The target is a DUF1827 family protein from an unclassified Ligilactobacillus.

Target sequence: MHLVDVTNSYADQIHRELVTTPLRFIQVYTLGNSLVTHRRGATEDTVAITNRHRPVTPAELAYIREHLFAPTQSPVMARKGATITLTAERCA

Starting antibody Fv, each chain numbered sequentially: VH: EVQLVESGGGVVQPGGSLRLSCVASGFNIRNNIINWVRQAPGKGLEWVAFVLVKGNLDYYAESVRGRFTISRDDSKNTVFLQMDSLRPEDTAIYYCAKPGSGVGGRYLLNFLAHWGQGTLVTVSS VL: QSALTQPASVSGSPGQSITISCTGTSSDVSLFDFVSWYRQHPGEAPKAIIFDVSNRPSGISNRFSGSKFGNTASLTISGLQAEDEADYYCAAEDPVLRWLFGGGTKVTVL

A model of the two together, with the target as the first chain:
Amino acid sequence: MHLVDVTNSYADQIHRELVTTPLRFIQVYTLGNSLVTHRRGATEDTVAITNRHRPVTPAELAYIREHLFAPTQSPVMARKGATITLTAERCA
Amino acid sequence: EVQLVESGGGVVQPGGSLRLSCVASGFNIRNNIINWVRQAPGKGLEWVAFVLVKGNLDYYAESVRGRFTISRDDSKNTVFLQMDSLRPEDTAIYYCAKPGSGVGGRYLLNFLAHWGQGTLVTVSS
Amino acid sequence: QSALTQPASVSGSPGQSITISCTGTSSDVSLFDFVSWYRQHPGEAPKAIIFDVSNRPSGISNRFSGSKFGNTASLTISGLQAEDEADYYCAAEDPVLRWLFGGGTKVTVL
Repeated sequence: MHLVDVTNSYADQIHRELVTTPLRFIQVYTLGNSLVTHRRGATEDTVAITNRHRPVTPAELAYIREHLFAPTQSPVMARKGATITLTAERCA
Repeated sequence: EVQLVESGGGVVQPGGSLRLSCVASGFNIRNNIINWVRQAPGKGLEWVAFVLVKGNLDYYAESVRGRFTISRDDSKNTVFLQMDSLRPEDTAIYYCAKPGSGVGGRYLLNFLAHWGQGTLVTVSS
Repeated sequence: QSALTQPASVSGSPGQSITISCTGTSSDVSLFDFVSWYRQHPGEAPKAIIFDVSNRPSGISNRFSGSKFGNTASLTISGLQAEDEADYYCAAEDPVLRWLFGGGTKVTVL
């Protein structure tokens, strides 16, 4: 199981560079056949995952927590239909 | 340099079909998100669908889900919108649009930076 | 689903400033960090004028500014000119890339 960056050709460097970037942005991935977005706002990181054919799995959620959040972040989960969002304060 | 050009609009009867094209230049559709946005005459903008070309994922507004299908031809840098079971409320100008890219092309910006000029679809008897 | 509410019309005289509001529901507050604004002249495609609440794309005059407070975003046009007569839309993108547009505001220059 691994993230595929569908909008950037530098996928092997994306986690390190995105975490340190100060700008507001969106990064888009696939995780298998699930859509994953990482949106960095002014104060928060929001990761959303959705799948049009099945519920999002606990394994997918564990993967996202491990790879798209710093160990010091404590993301709060919310559900809306087939979409799960994980939101945490940005690391300073 | 980034350009999007829609074509394939026309007049059809209810229940009919049309296929719209969105030809891109100045960027590669494989590394992008292509959106369809429509505007009924005298009305506002309504998001219709997007495709993640590299990820081969497509999503649709509920008003068109099951009737509209996106496909693409990477060799022609083109996205298609197949519209089936058309209804009078589908009458609109159809635009394709894409997000802006950040510095160095490493991420997307949270706005639709590039729009085509649109193609008109009229569904009437 | 949530709609973004804009006034139907706003008018001003040349040289004045006008402000267009864009209000979502309380559940939309987090989306309002990413509000963008689009101008549309008659017969033309929309053109982005503001993103991420207050940023201008390259080539957009500094007469256009944006702000937000809670679940209300605002577009301000200062030094109003005849070319500013157009329809203006706010928009937000939900976490899974679906766009939500406001109903639009017609700006009239008197």

Every statement about binding rests on a prediction of the interface, with structures and outcomes alike computed rather than measured.

## Variant 1

The starting design receives heavy Asn56→Lys/Asp58→Tyr and light Phe34→Leu. Heavy Asp58 forms a salt bridge and a backbone hydrogen bond with target Arg52, which heavy Asn56 grazes. Light Phe34 rests against target Arg39, Arg40 and Gly41.

For this variant, the predicted affinity declines sharply, and the starting sequence remains the working design. No reliable pose emerges. Losing the charge partner of target Arg52 while placing a lysine nearby is a plausible cause.

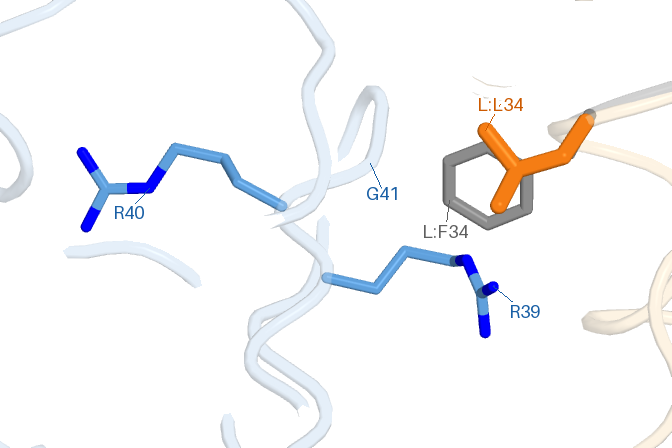
Light Phe34→Leu overlaid on the earlier pose, with the old side chain gray, the new one orange, and target Arg39, Arg40 and Gly41 blue. These views use one predicted model apiece and draw its polar contacts as dashes; the discussion ignores those that don't recur across predictions.

## Variant 2

The substitutions are heavy Asn31→Lys/Tyr107→Leu/Leu109→Ile and light Leu97→Val. Heavy Tyr107 lies against target Phe25, and light Leu97 against target Val28, Leu35 and Thr37. The other two make only marginal contact.

This variant is predicted to be a much weaker binder than the working design. Its placement is uncertain, but valine at light 97 may be too short to cover that largely nonpolar patch of strand.

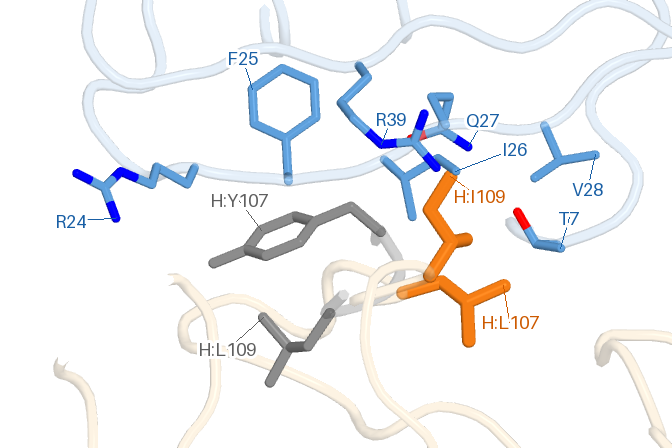
Heavy Tyr107→Leu/Leu109→Ile superimposed on the earlier pose, near target Arg24, Phe25 and Ile26.

## Variant 3

Light Glu93→Ile/Pro95→Tyr alters CDR-L3. Light Glu93 forms a salt bridge with target Arg39, while light Pro95 touches target Thr85 and makes a backbone hydrogen bond to target Thr37.

With this pair, the binder is expected to grip the target better, and it becomes the working design. Light Ile93 trades the salt bridge for a backbone hydrogen bond to the same arginine. Light Tyr95 keeps the proline's contacts and adds target Arg39, Thr46 and Ala48. Broader coverage of the strands may explain the gain, although neither substitution is tested alone.

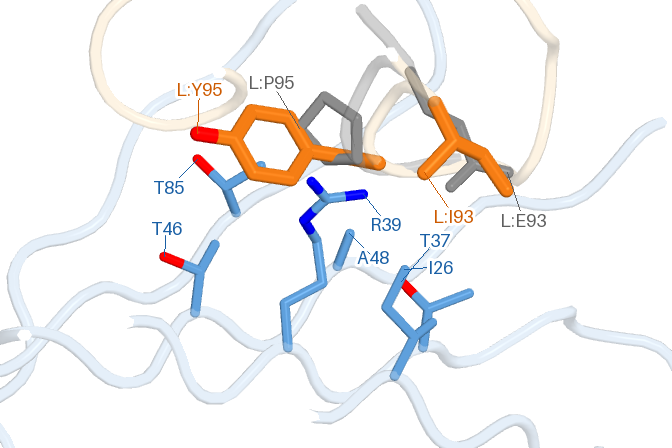
Light Glu93→Ile/Pro95→Tyr with target Thr37, Arg39, Thr46, Ala48 and Thr85.

## Variant 4

Heavy Ile33→Val/Gly105→Ile accompanies light Ser30→Asn/Tyr95→Trp. Of the replaced residues, only light Tyr95 is closely engaged, lying across the target's strands. Light Ser30 brushes target Arg39 and Glu44, and heavy Gly105 brushes target Ile14.

Modelled in complex with the target, this variant is seemingly a far weaker binder. It has no dependable pose. Tryptophan may be too bulky for the tyrosine's site, or isoleucine may restrict CDR-H3.

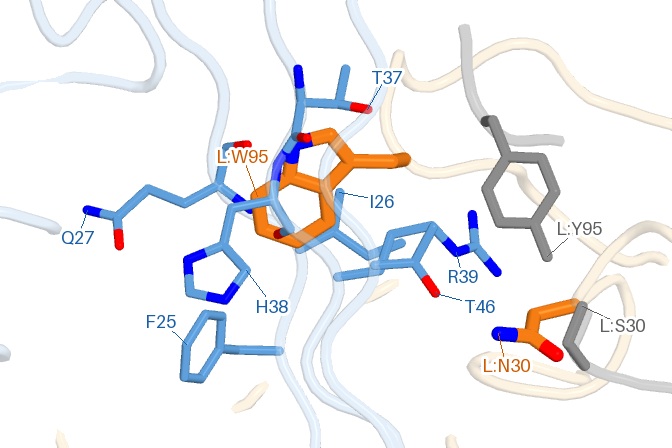
Light Ser30→Asn/Tyr95→Trp placed on the earlier pose, beside target Thr37, Arg39 and Thr46.

## Variant 5

This variant combines heavy Arg106→Trp/Leu109→Asp with light Ile93→Ser/Asp94→Glu. Heavy Arg106 hydrogen-bonds to target His15 and Gln27, and heavy Leu109 contacts target Thr7, Ile26 and Val28. Both light residues make backbone hydrogen bonds to target Arg39.

Checked in silico, the combination looks like a major downgrade. The new contacts cannot be assigned, but burying aspartate against nonpolar side chains would probably be costly, as might losing the arginine's hydrogen bonds.

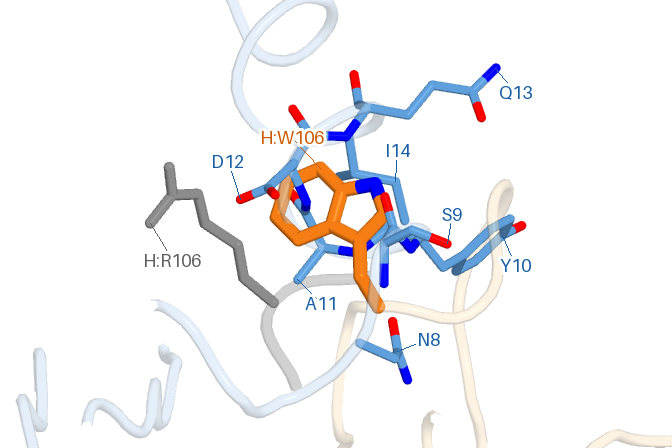
Heavy Arg106→Trp overlaid on the earlier pose, alongside target Asn8 through Ile14.

## Variant 6

Heavy Tyr59→Arg is paired with light Asp52→Gln. Heavy Tyr59, in CDR-H2, sits against target Leu35, Thr50 and Arg52. Light Asp52, in CDR-L2, touches target Arg24 and makes a backbone hydrogen bond to it.

For this pair, the computed affinity falls steeply, and no trustworthy pose results. Both substitutions make the binder more positive beside a target arginine, which suggests an electrostatic penalty.

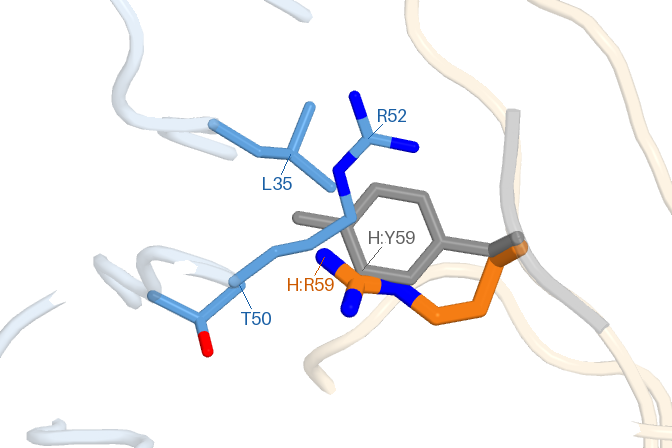
Heavy Tyr59→Arg set on the earlier pose, with target Leu35, Thr50 and Arg52.

## Variant 7

The substitutions are heavy Asn32→Ser/Phe50→Leu and light Phe34→Asn/Asp94→Phe. Light Phe34 now spans target Arg24 to Ile26 and Arg39 to Gly41, and the light Asp94 backbone bonds to target Arg39. Heavy Phe50 skims target Leu35, while heavy Asn32 has no lasting contact.

This variant is a much weaker predicted binder than the working design. Its geometry is unresolved. Asparagine may be too polar for light 34, and phenylalanine at light 94 removes a negative charge near target Arg39.

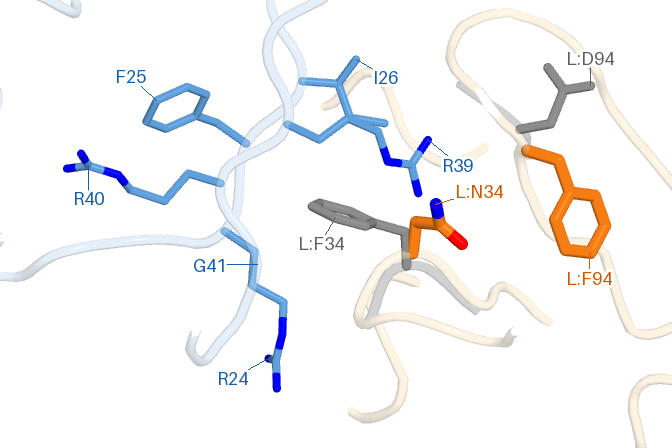
Light Phe34→Asn/Asp94→Phe superimposed on the earlier pose, near target Arg24, Ile26 and Arg39.

## Variant 8

Heavy Asn56→Val joins light Asp94→Glu/Tyr95→Arg. Heavy Asn56 lies at the edge of target Arg52, while light Asp94 and Tyr95 make backbone hydrogen bonds to target Arg39 and Thr37, respectively.

With these substitutions, the binder is expected to grip the target far worse. No pose is well supported, though arginine at light 95 could repel target Arg39. Light Asp94→Glu, shared with variant 5, is also suspect.

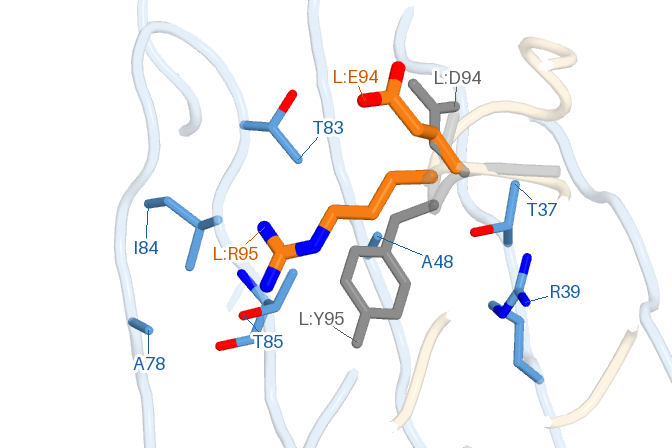
Light Asp94→Glu/Tyr95→Arg placed on the earlier pose, beside target Thr37, Arg39 and Thr85.

## Variant 9

Heavy Asn31→Tyr/Asn32→Leu/Leu52→Asp/Asp58→Tyr changes CDR-H1 and CDR-H2. Heavy Asn31 contacts target Asn8, heavy Leu52 contacts target Val6, and heavy Asp58 pairs with target Arg52. Heavy Asn32 has no regular partner.

Modelled with the target, this variant appears to bind much more weakly, without a reliable pose. As in variant 1, the salt bridge is forfeited, and a charge beside target Val6 may add to the cost.

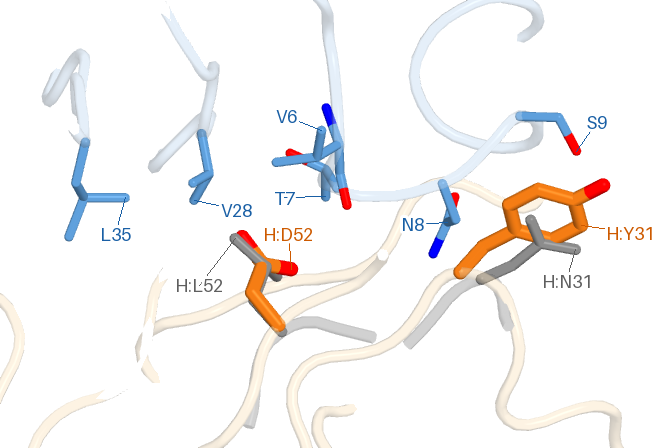
Heavy Asn31→Tyr/Leu52→Asp overlaid on the earlier pose, near target Val6, Asn8 and Val28.

## Variant 10

Heavy Gly105→Lys comes with light Leu31→Tyr/Asp33→Gln/Phe34→Trp. Light Asp33 forms a salt bridge with target Arg24 and hydrogen-bonds to the target Ala42 backbone. Light Phe34 lies against target Arg24, Arg39 and their neighbors, and the other two residues are peripheral.

In silico, this set looks like a severe downgrade. With no credible pose, the cause is conjectural: CDR-L1 loses a charge pair and must accommodate two larger side chains.

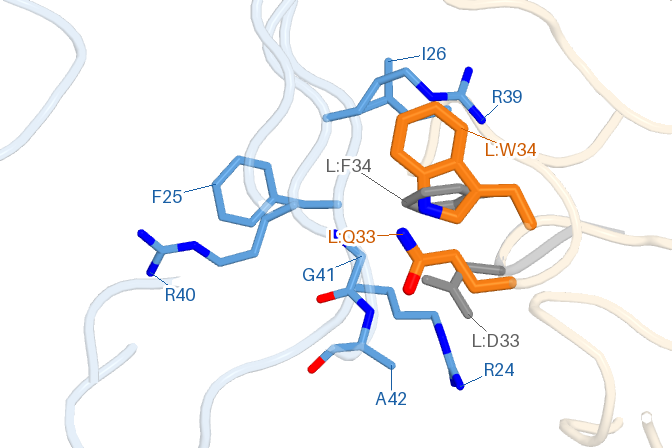
Light Asp33→Gln/Phe34→Trp set on the earlier pose, with target Arg24, Arg39 and Ala42.

## Variant 11

The substitutions are heavy Phe50→Thr and light Val96→Asn. Heavy Phe50 only skims target Leu35, whereas light Val96 rests on target Thr50 and Thr83.

For this variant, the predicted affinity drops greatly. The complex cannot be placed with confidence. Both sites become more polar, which may weaken packing on the target threonines or disturb support for the binder's loops.

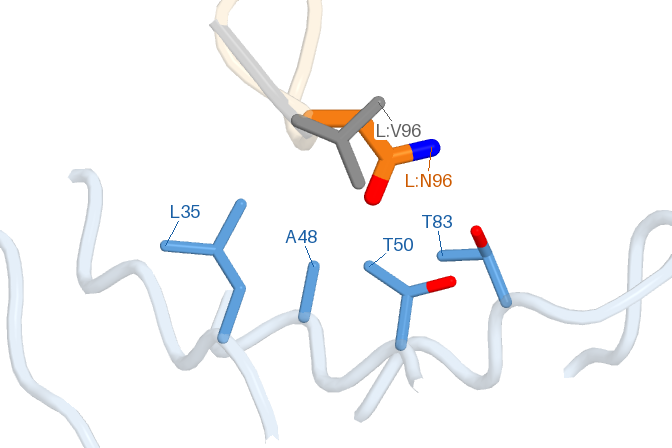
Light Val96→Asn superimposed on the earlier pose, near target Leu35, Thr50 and Thr83.

## Variant 12

Heavy Arg30→Ser/Gly55→Ser is combined with light Tyr95→Pro/Leu97→Val, restoring the original proline. Light Tyr95 covers target Arg39, Thr46, Ala48 and Thr85, and light Leu97 meets target Val28 and Thr37. The heavy residues make little or no contact.

This variant is predicted to be a weaker binder than the working design. Light Pro95 keeps only the backbone bond to target Thr37, and light Val97 no longer reaches target Val28. Heavy Lys54, heavy Leu57 and light Asp52 also lose contacts. Thinner CDR-L3 packing is a likely contributor.

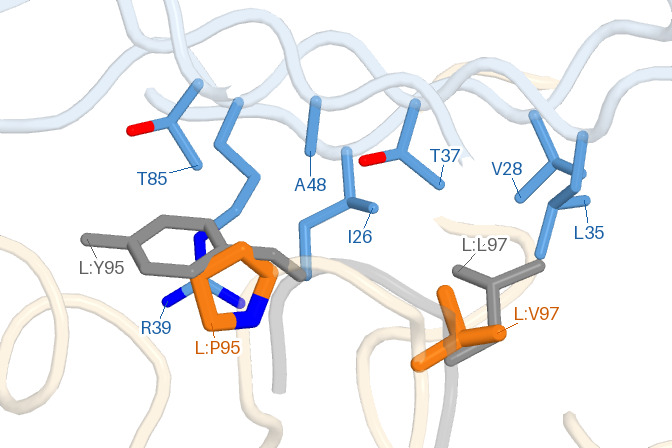
Light Tyr95→Pro/Leu97→Val with target Val28, Thr37, Arg39 and Thr85.

## Variant 13

Heavy Tyr107→Leu accompanies light Ile93→Asp/Tyr95→Ala. Heavy Tyr107 has no persistent contact in the working design. Light Ile93 engages target Arg39 through a backbone bond, and light Tyr95 lies against the same arginine.

With these substitutions, the binder is expected to grip the target about the same, so the working design stays. The pose shifts: light Asp93 forms a salt bridge with target Arg39, and the light Ala95 backbone bonds to target Thr37 and Arg39. Heavy Leu107 meets target Pro22 and Phe25, and heavy Leu108 replaces heavy Leu109 on target Ile26. These gains may offset the missing ring at light 95, which is evidently dispensable in this combination.

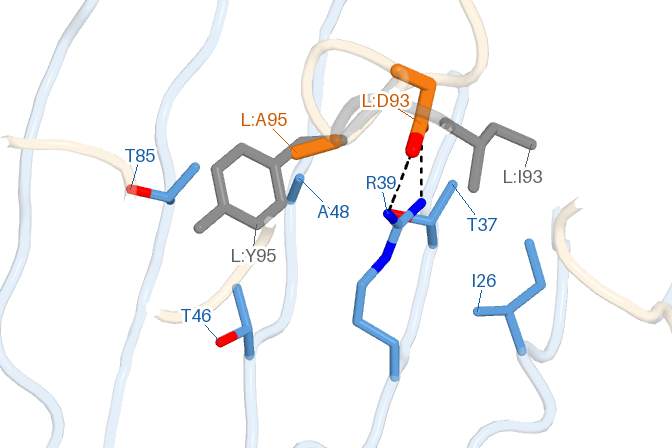
Light Ile93→Asp/Tyr95→Ala with target Ile26, Thr37 and Arg39.

## Variant 14

The substitutions are heavy Gly55→Ser/Tyr107→Met and light Phe32→Tyr. Heavy Gly55 grazes target Val6 and Thr30, and neither aromatic residue touches the target consistently.

Modelled in complex, this variant is seemingly a stronger binder and becomes the working design. Heavy Met107 lies against target Thr7 and forms a backbone-to-backbone hydrogen bond with it, while the other two sites gain no contacts. Elsewhere, heavy Asn31 and Arg106 reach target Ser9 and Asn8, respectively, and heavy Lys54 releases target Asp5 and Val6. Flexible methionine may help CDR-H3 settle, though its effect is not isolated.

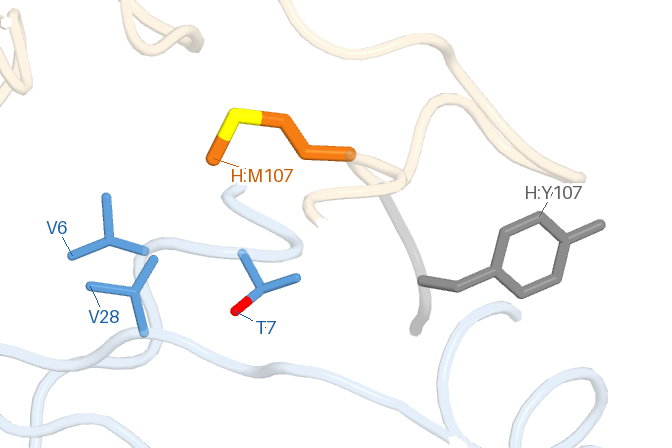
Heavy Tyr107→Met with target Val6, Thr7 and Val28, the old binder overlaid on the new pose.

## Variant 15

Heavy Asn110→His joins light Phe34→Tyr/Ile93→Met/Asp94→Phe. Heavy Asn110 lightly touches target Arg24 and Ile26. All three light residues contact target Arg39, the phenylalanine by packing and the others through backbone hydrogen bonds.

Checked computationally, the set looks like a large downgrade. No dependable contacts are available to explain it. However, each variant replacing light Asp94 fares badly, suggesting that its side chain may help shape CDR-L3.

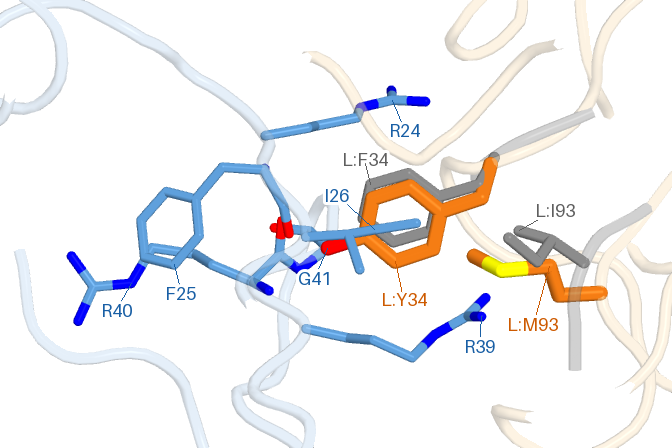
Light Phe34→Tyr/Ile93→Met placed on the earlier pose, beside target Arg24, Ile26 and Arg39.

## Variant 16

Heavy Asn28→Thr/Gly105→Ser is combined with light Phe34→Leu/Val96→Ile. Neither heavy residue has a stable target contact. Light Phe34 spans the target segments around Arg24 and Arg39, and light Val96 rests on target Thr50 and Thr83.

For this variant, the predicted affinity improves, and all four substitutions are kept. In a shifted pose, light Leu34 retains target Arg24, Ile26 and Arg39, and light Ile96 retains both threonines. Heavy Asn110 bonds to the target Arg24 backbone, light Ile93 reaches target Ile26, and light Ser30 replaces light Asp94 as a backbone partner of target Arg39. A smaller nonpolar residue at light 34 may permit this rearrangement. Its presence here suggests that variant 1 suffers from its heavy substitutions or its different background.

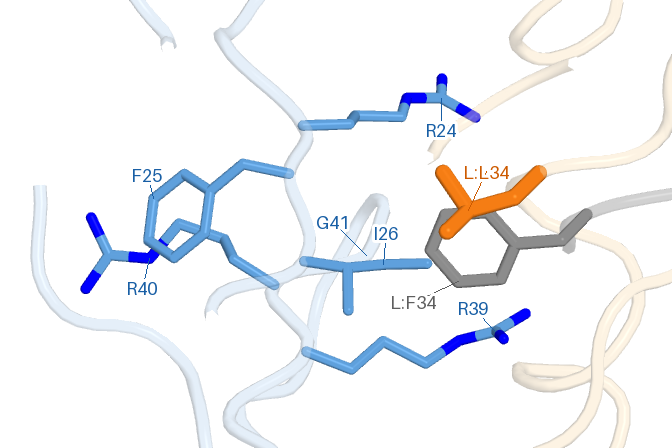
Light Phe34→Leu with target Arg24, Ile26 and Arg39.

## Final design

Variant 16 is the best design overall and is predicted to bind far better than the start, with a confidently modelled interface. It carries heavy Asn28→Thr/Gly55→Ser/Gly105→Ser/Tyr107→Met and light Phe32→Tyr/Phe34→Leu/Glu93→Ile/Pro95→Tyr/Val96→Ile.

Final sequence: VH: EVQLVESGGGVVQPGGSLRLSCVASGFTIRNNIINWVRQAPGKGLEWVAFVLVKSNLDYYAESVRGRFTISRDDSKNTVFLQMDSLRPEDTAIYYCAKPGSGVGSRMLLNFLAHWGQGTLVTVSS VL: QSALTQPASVSGSPGQSITISCTGTSSDVSLYDLVSWYRQHPGEAPKAIIFDVSNRPSGISNRFSGSKFGNTASLTISGLQAEDEADYYCAAIDYILRWLFGGGTKVTVL

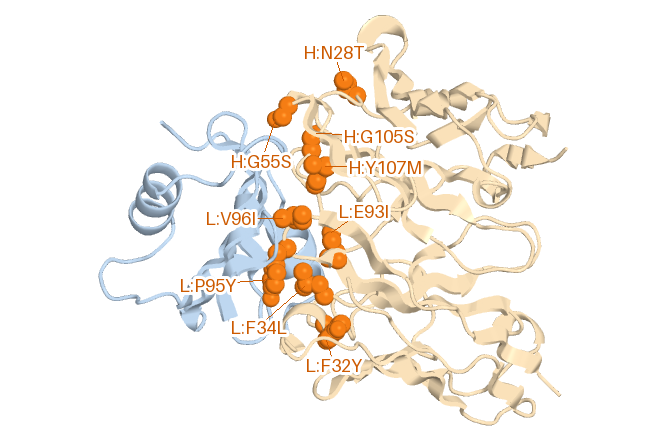
The whole final complex, with the target pale blue, the binder pale orange and side chains that differ from the start as orange spheres.

## What the predictions favor

The predictions favor nonpolar and aromatic coverage of the target's strands. In CDR-L3, light Tyr95 covers target Arg39, Thr46 and Thr85, light Ile96 covers target Thr50 and Thr83, and light Leu97 covers target Val28 and Thr37. Light Leu34, light Ile93 and heavy Leu109 gather on target Ile26. Heavy Leu57 and Tyr59 meet target Leu35, and heavy Leu52 meets target Val6.

They also favor acidic or backbone partners for the target's arginines: heavy Asp58 for target Arg52, light Asp33 and Asp52 for target Arg24, and the backbones of light Ser30, Leu31 and Ile93 for target Arg39, where a salt bridge appears optional.

The changes to avoid are inferred from combined substitutions, so none is individually established. The predictions disfavor positive charge beside those arginines, aspartate at heavy 52 or 109, and replacement of heavy Phe50, heavy Asp58 or light Asp94. They likewise argue against a shorter side chain at light 97, a polar one at light 96, and anything polar or larger than phenylalanine at light 34.